# Editing a minibinder against a DUF2442 domain

We begin with an 84-residue minibinder that lays its β-sheet across the target, a DUF2442 domain-containing protein from Verrucomicrobiota, of which we may be seeing just one domain.

Target sequence: MRSHLKALRHNGDFRIVFSYADGLVAELDFGQYVGMEQGPVVEALQDEQFFDQAFVDHGALTWPSGYDVCPDVLRFWCEQGRVCSHEETDAYFLHALPRAEPAGK

Starting design: MEEIIEAAREKFNGKVLAFPTFFDDGGGRLYLFTVDPKRRERIRFDFNLDGTITVLIVSNYFKDMEYRSAKNIEEAIEIVRALQ

Structure prediction before any mutation:
Amino acid sequence: MRSHLKALRHNGDFRIVFSYADGLVAELDFGQYVGMEQGPVVEALQDEQFFDQAFVDHGALTWPSGYDVCPDVLRFWCEQGRVCSHEETDAYFLHALPRAEPAGK
Amino acid sequence: MEEIIEAAREKFNGKVLAFPTFFDDGGGRLYLFTVDPKRRERIRFDFNLDGTITVLIVSNYFKDMEYRSAKNIEEAIEIVRALQ
């Protein structure tokens, strides 16, 4: 799958370098992401020691709590070179994916 | 997994994004996201090789995370329909 991670490498300060089989390599800064949702699930990631325990599971960026980032979402962020907002991400996929099209098309 | 997507679209009035994926070993995953700014729910379905489905629900504006188990597609649909 194009969106499945091959590898990740922690670079400190909530930065991760991602590598894909097709040759895409991107470093993303998660510093704002870990505070973005303001809920305890994502707030746990604000502990840098816990954040640095992230790993690849079935192509997804995953933490030991079981929380992960959808591979397609992360691939989009990597292509943009930054972690994008919920609004930007939703807008991209609603425009790019024909899931809302009525069956009569 | 299409049946789960259809149930989610019905539940959330079409305001859902779906990302299916398939593993080399024959299993798969489905990620569902509500796109309603008033409801932020993200659900992952793991399609296990034994036919069971593991459901990870991140709900209530990322305040709650829980795992559930479904014996089959129909039970997974029931979980979707029971969401607040």
């Amino acid at each position: 799958m194009r969106s499945h991670l091959k590898a990740l490498r922690h670079n400190g300060d909530f930065r991760i370098v991602f590598s894909y089989a097709d040759g895409l390599v991107a470093e993303l800064d998660f510093g704002q992401y870990v505070g973005m949702e303001q809920g305890p699930v994502v707030e746990a990631l604000q502990d840098e020691q816990f954040f640095d325990q992230a790993f690849v599971d079935h192509g997804a960026l995953t933490w030991p709590s079981g929380y992960d980032v959808c591979p397609d979402v992360l691939r989009f962020w990597c292509e943009q070179g930054r972690v994008c907002s919920h609004e930007e991400t939703d807008a991209y996929f609603l425009h790019a994916l024909p899931r809302a099209e009525p069956a009569g098309k | 997994m299409e049946e789960i997507i259809e149930a989610a679209r019905e539940k959330f009035n079409g305001k859902v994004l779906a990302f299916p994926t398939f593993f080399d070993d024959g299993g798969g995953r489905l990620y569902l996201f509500t796109v309603d700014p008033k409801r932020r729910e993200r659900i992952r379905f793991d399609f296990n090789l034994d036919g069971t489905i593991t459901v990870l629900i991140v709900s209530n504006y990322f305040k709650d995370m829980e795992y559930r188990s479904a014996k089959n597609i129909e039970e997974a649909i029931e979980i979707v329909r029971a969401l607040q």

Every structure and binding outcome here is predicted by computation; none is measured.

In the middle of the interface, the binder's R29, Y31, R42 and R44 converge on the target's acidic D68. Beside them, binder residues L17, F19 and F33 cover a largely nonpolar patch that includes target C70, V73, F93 and L94, while binder R40 pairs with D90. On another side, the binder's V58, F62 and M65 gather around target Y67. Its T21 and F23 meet target H4.

## 1. F19I, F22P, F33A

Our first mutant replaces three phenylalanines through F19I, F22P and F33A, and the modelled interface deteriorates.

I19 keeps the old ring's partners, and position 22 remains marginal. A33, however, no longer reaches target C70 and V73, and binder R42 loses its polar links to D68. An uncovered nonpolar patch could be the cost, but so could proline, which fits poorly in a strand. We stay with the starting design.

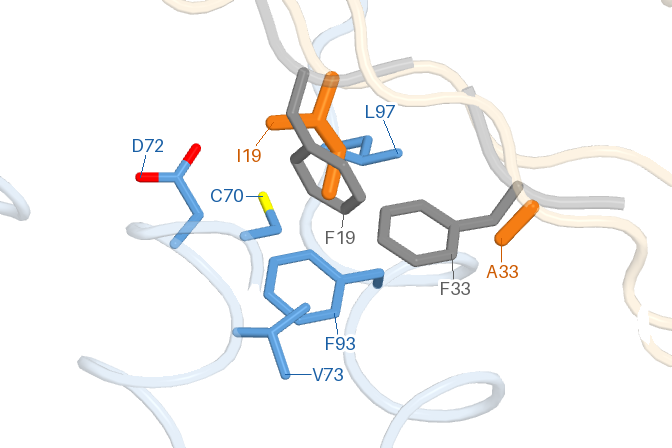
F19I and F33A near target C70, D72, V73 and F93, with old side chains in gray, new ones in orange and target residues in blue. In every panel, a dashed line is a polar contact in that particular model; the text counts only contacts that most of the models share.

## 2. R9Y, Y31F, R40T, R44M

With R9Y, Y31F, R40T and R44M, the design is far less likely to bind, by the model.

The binder cannot be placed reliably, so we can only look at what is removed: Y31's hydrogen bond to target D68, R44's salt bridge to the same residue, and R40's to D90. Stripping partners from these carboxylates plausibly does the damage.

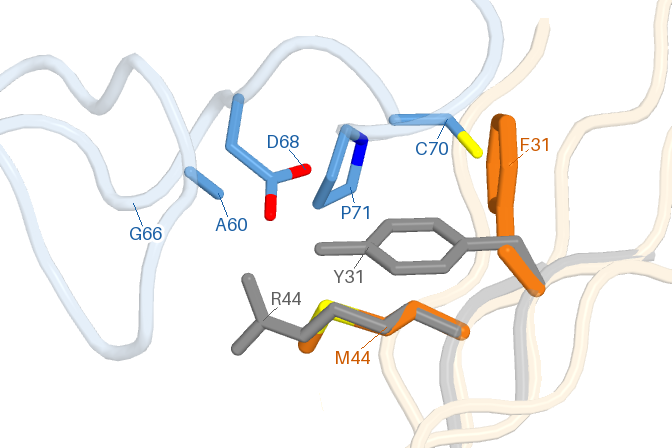
Y31F and R44M, overlaid on the earlier design's pose, near target G66, D68, C70 and P71.

## 3. T21I, F33W, V58L, M65T

Next come T21I, F33W, V58L and M65T, a combination computed to be unfavorable.

There are gains: W33 adds a hydrogen bond to target D90, and L58 reaches V41. But I21 trades a hydrogen bond with target H4 for contact with P71, and the short T65 loses methionine's reach to S65 and Y67. Apparently the new contacts do not compensate.

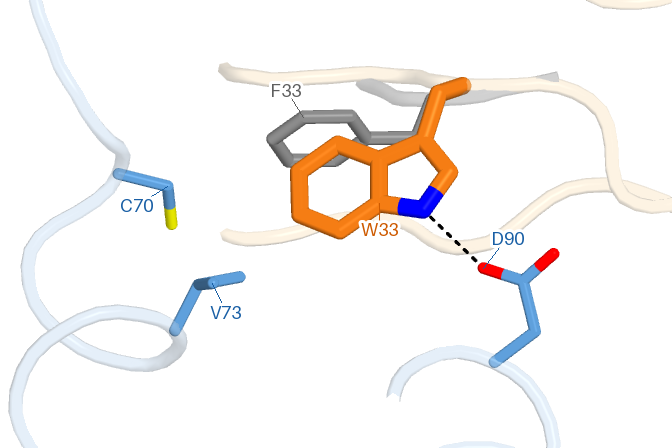
F33W beside target C70, V73 and D90.

## 4. A18K, F19Y, R29Y, M65K

This mutant carries A18K, F19Y, R29Y and M65K, and the modelled interface deteriorates sharply.

No trustworthy arrangement emerges. Tyrosine cannot reproduce R29's salt bridges to target D57 and D68, while the edits at 19 and 65 bring polar groups to sites that nonpolar side chains filled. Any of these could contribute.

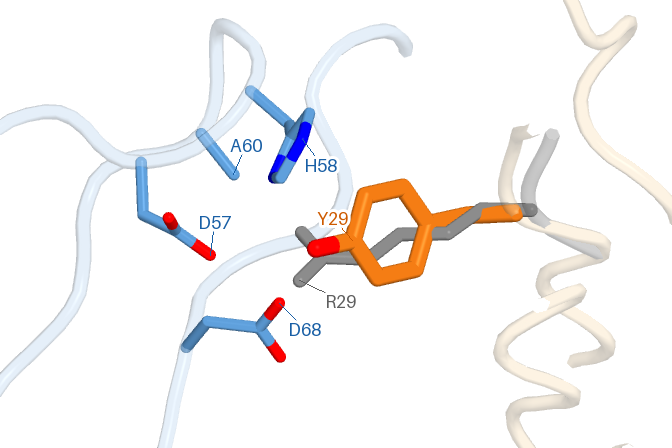
R29Y, overlaid on the earlier design's pose, near target D57, H58, A60 and D68.

## 5. L17I, R29Q, R40G

Now take L17I, R29Q and R40G. Together they are computed to be strongly unfavorable.

I17 still rests against target F93 and L94, but neither Q29 nor G40 holds a lasting contact. The arginines' salt bridges to target D57, D68 and D90 are gone, which suggests that positive charge matters on this acidic face. We cannot separate the two arginines here.

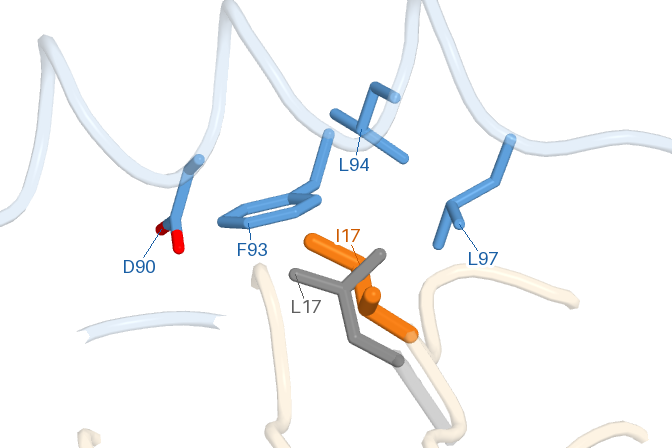
L17I with target D90, F93, L94 and L97.

## 6. F19I, R40L, D64G

F19I, R40L and D64G leave the modelled interface about as good as before.

I19 retains target C70, D72 and F93, and position 64 only grazes V41 either way. L40 gives up the salt bridge to target D90 and leans on H86. That bridge therefore looks dispensable, making R29 the likelier source of the previous loss. These edits are not carried forward.

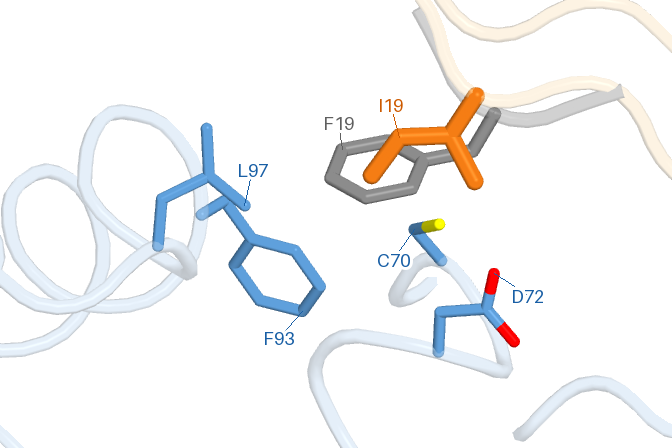
F19I among target C70, D72, F93 and L97.

## 7. T21W, V35W, L56K, V58I

Combine T21W, V35W, L56K and V58I, and the design is about equally likely to bind, by the model.

W21 spreads over the target's N-terminus, G59 and P71, and hydrogen-bonds to the H58 backbone. W35 covers target D90 and L94, and K56 forms a salt bridge with D68. Meanwhile, binder R42 loses its own bridge to D68, and F62 leaves target Y67. Gains and losses may simply cancel, and we keep the starting design.

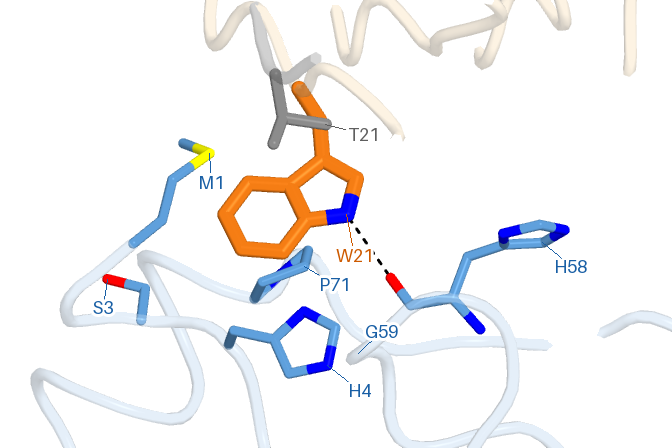
T21W with target M1, S3, H4, H58, G59 and P71.

## 8. R29E, R44F, L56N

For R29E, R44F and L56N, the computed result is highly unfavorable.

The model finds no dependable placement. Both arginines previously paired with target D68; now one is neutral and the other negative. In the original arrangement, E29 would face target D57 and D68, so lost attraction plus added repulsion is a reasonable reading.

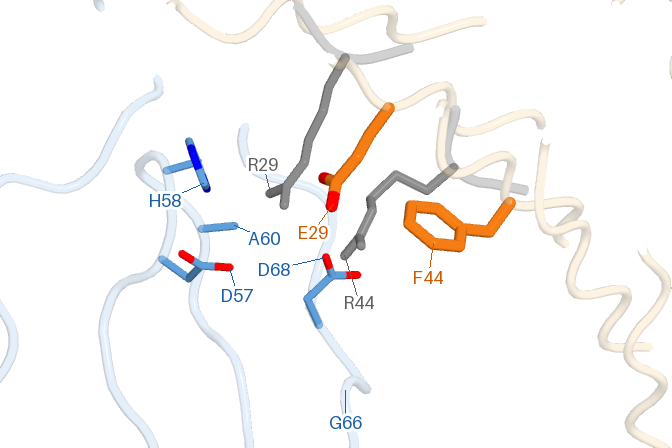
R29E and R44F near target D57, H58, G66 and D68.

## 9. F19Y, F23H, R44A

Here F19Y, F23H and R44A make the design much less likely to bind, by the model.

Again the complex is too uncertain to inspect. Alanine cannot bridge to target D68, histidine puts a more polar ring where F23 met target H4 and H58, and tyrosine adds a hydroxyl at 19. Edits at 44 and F19Y have each accompanied large losses already, so both are suspects.

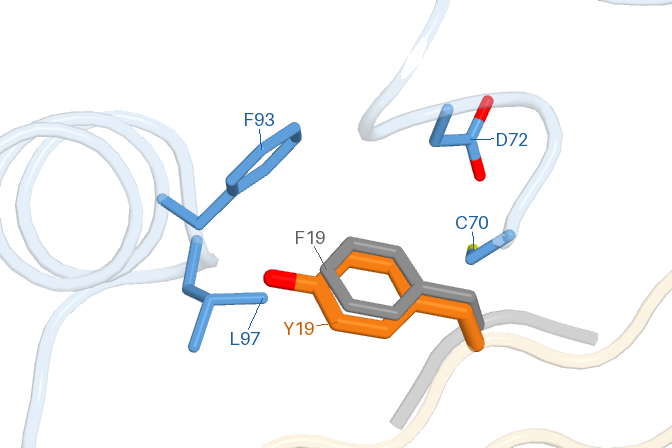
F19Y beside target C70, D72, F93 and L97.

## 10. A18L, P20A, R42Y

The set A18L, P20A and R42Y is computed to be roughly neutral.

Positions 18 and 20 have little to do with the target. Y42 loses arginine's salt bridge, but hydrogen-bonds to both the backbone and side chain of target D68 and lies against Y67. At this position, hydrogen bonding and packing can seemingly stand in for charge. The starting design remains the best design so far.

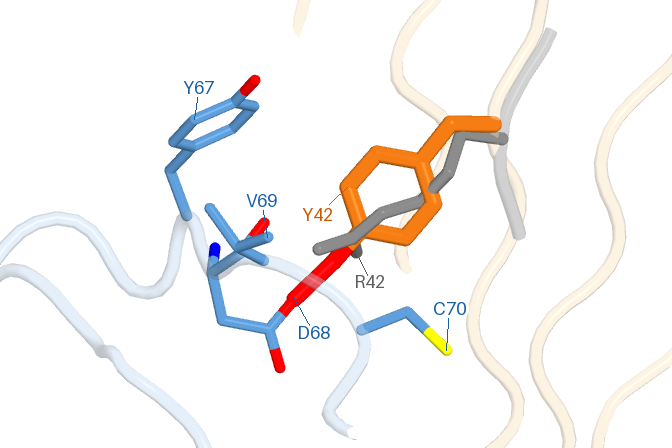
R42Y alongside target Y67, D68, V69 and C70.

## 11. Y31F, R40K, R42K, M65E

After Y31F, R40K, R42K and M65E, the modelled interface deteriorates.

Both lysines preserve their salt bridges, so look at the other edits. F31 keeps its ring contacts but has no hydroxyl to offer target D68. E65 loses target S65 and Y67 and brings negative charge toward an acidic surface. These seem the likelier costs.

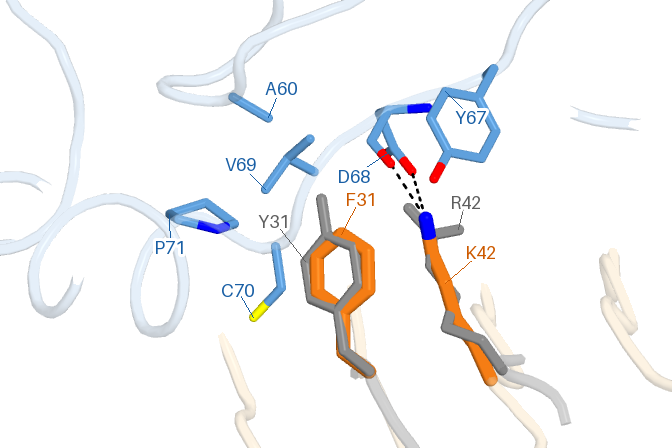
Y31F and R42K with target Y67, D68, C70 and P71.

## 12. R9K, A18V, F19Y, M65K

R9K, A18V, F19Y and M65K are together computed to be very unfavorable.

Positions 9 and 18 make no stable contact, and Y19 keeps phenylalanine's neighbors. K65 exchanges packing against target V41, S65 and Y67 for a hydrogen bond to the S65 backbone. That lost packing may matter, as may burying Y19's hydroxyl, but the contacts alone do not explain so large a drop.

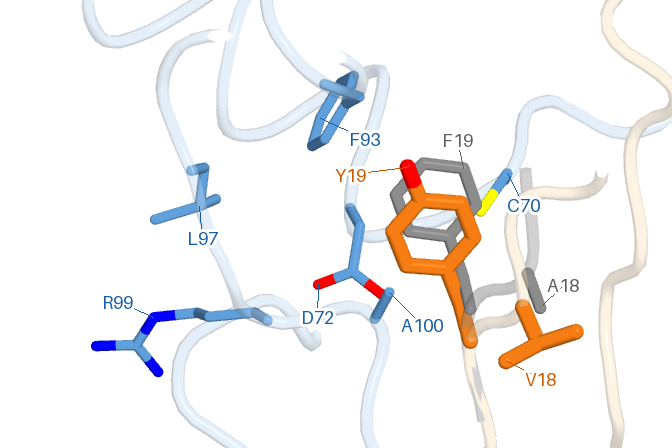
F19Y and A18V near target C70, D72, F93, L97 and R99.

## 13. F19L, R29V, R40Q, R42Y

A mutant with F19L, R29V, R40Q and R42Y is less likely to bind, by the model.

Y42 repeats its hydrogen bonds to target D68, L19 loses D72, and V29 and Q40 forfeit their salt bridges. Since changes at 40 and 42 have been tolerated, V29 is a plausible cause, though L19 may share the responsibility.

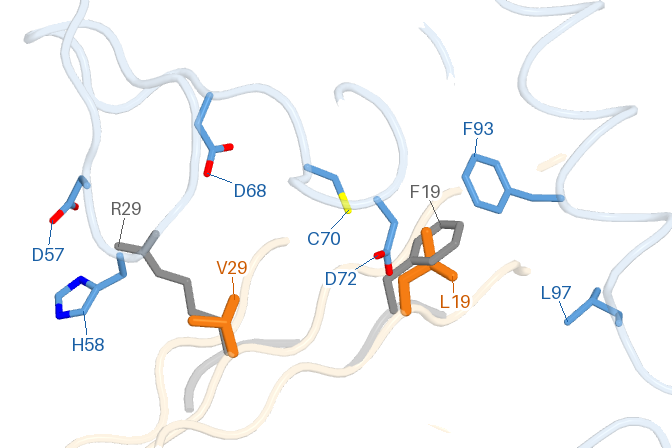
F19L and R29V with target D57, D68, C70, D72 and F93.

## 14. F23H, R44E, F62L

Introduce F23H, R44E and F62L, and the modelled interface deteriorates.

E44 sets a negative charge beside target D68, where a salt bridge used to be. H23 loses target H4, and L62 leaves Y67 and H86 while keeping V42 and gaining E37. Repulsion probably contributes. Still, mutants with neutral residues at 44 fared worse, so the accompanying edits seem to matter too.

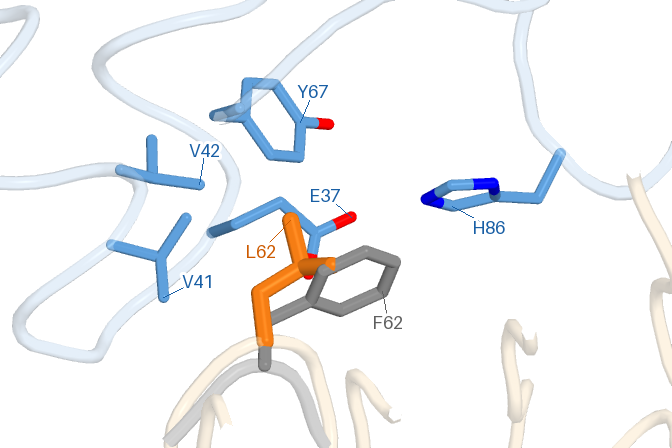
F62L among target E37, V41, V42, Y67 and H86.

## 15. F33L, R42K, F62G

With F33L, R42K and F62G, the modelled interface improves.

G62 gives up the ring's contacts with target V42, Y67 and H86, and its backbone now hydrogen-bonds to the backbone of V41. Glycine's small size and flexibility may let this loop approach more closely. K42 preserves the salt bridge and backbone hydrogen bond to target D68, although binder R29 loses its bridge there, and L33 only brushes target C70 and V73.

The loop is an appealing explanation, but no mutant isolates it. All three edits go forward in the best design so far.

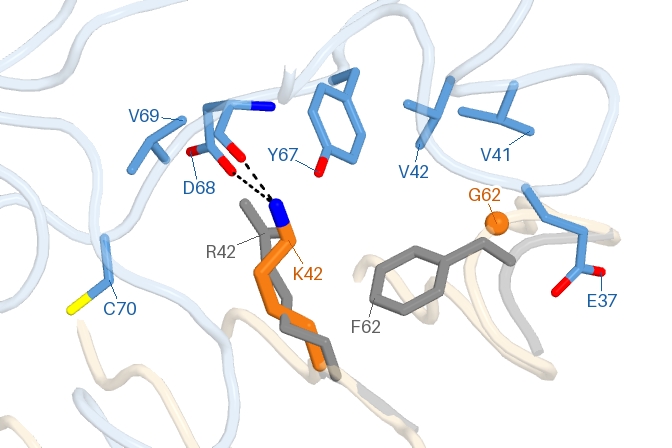
F62G and R42K near target V41, V42, Y67 and D68.

## 16. T21S, V35T, Y61F, K63Y

Adding T21S, V35T, Y61F and K63Y to that design is computed to be favorable.

Where K63 hardly engaged the target, Y63 lies along Q38, G39 and P40; glycine and proline offer a good surface for an aromatic ring. T35 keeps target D90 and adds L94, and S21 maintains the hydrogen bond to H4. F61 loses the backbone hydrogen bond that Y61 made with target G39. The added packing may outweigh that loss, and all four edits are kept.

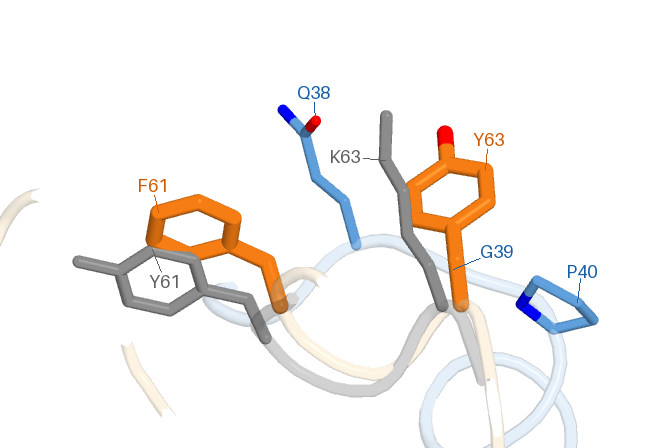
K63Y and Y61F beside target Q38, G39 and P40.

## What this target wants

The best design overall carries T21S, F33L, V35T, R42K, Y61F, F62G and K63Y. Its interface is confidently predicted, and by the model it is far more likely to bind than the start.

Final design: MEEIIEAAREKFNGKVLAFPSFFDDGGGRLYLLTTDPKRREKIRFDFNLDGTITVLIVSNFGYDMEYRSAKNIEEAIEIVRALQ

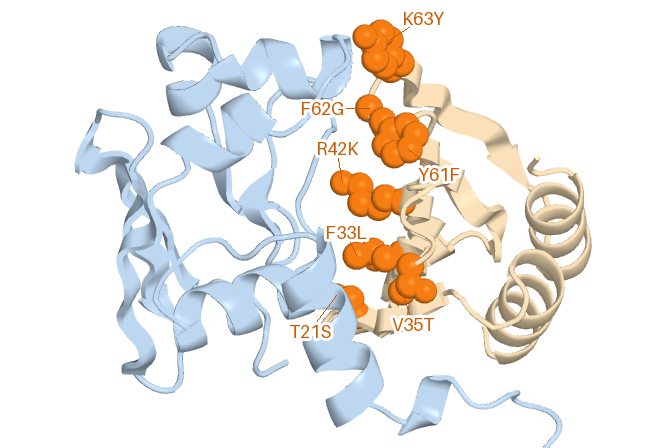
The whole final complex, with the target in pale blue, the binder in pale orange and side chains that differ from the start as orange spheres.

Because edits always came in groups, our lessons are inferences. First, the predictions favor positive charges and hydrogen-bond donors around target D57 and D68: arginine at binder positions 29 and 44, and tyrosine at 31. Position 42 accepts arginine, lysine or tyrosine, and the charge at 40 appears optional.

Second, they favor nonpolar side chains at binder 17, 19 and 33, over target C70, F93 and L94, and at 58 and 65, against Y67. At the edges, they favor the combination of glycine at binder 62 beside target V41, tyrosine at 63 over Q38 to P40, threonine at 35 near L94, and a small hydroxyl-bearing residue at 21 facing H4.

As for what to avoid on the binder, the predictions go against every mutant that replaces R29 or R44, removes Y31's hydroxyl, puts tyrosine at 19 or histidine at 23, or swaps M65 for a polar or charged residue.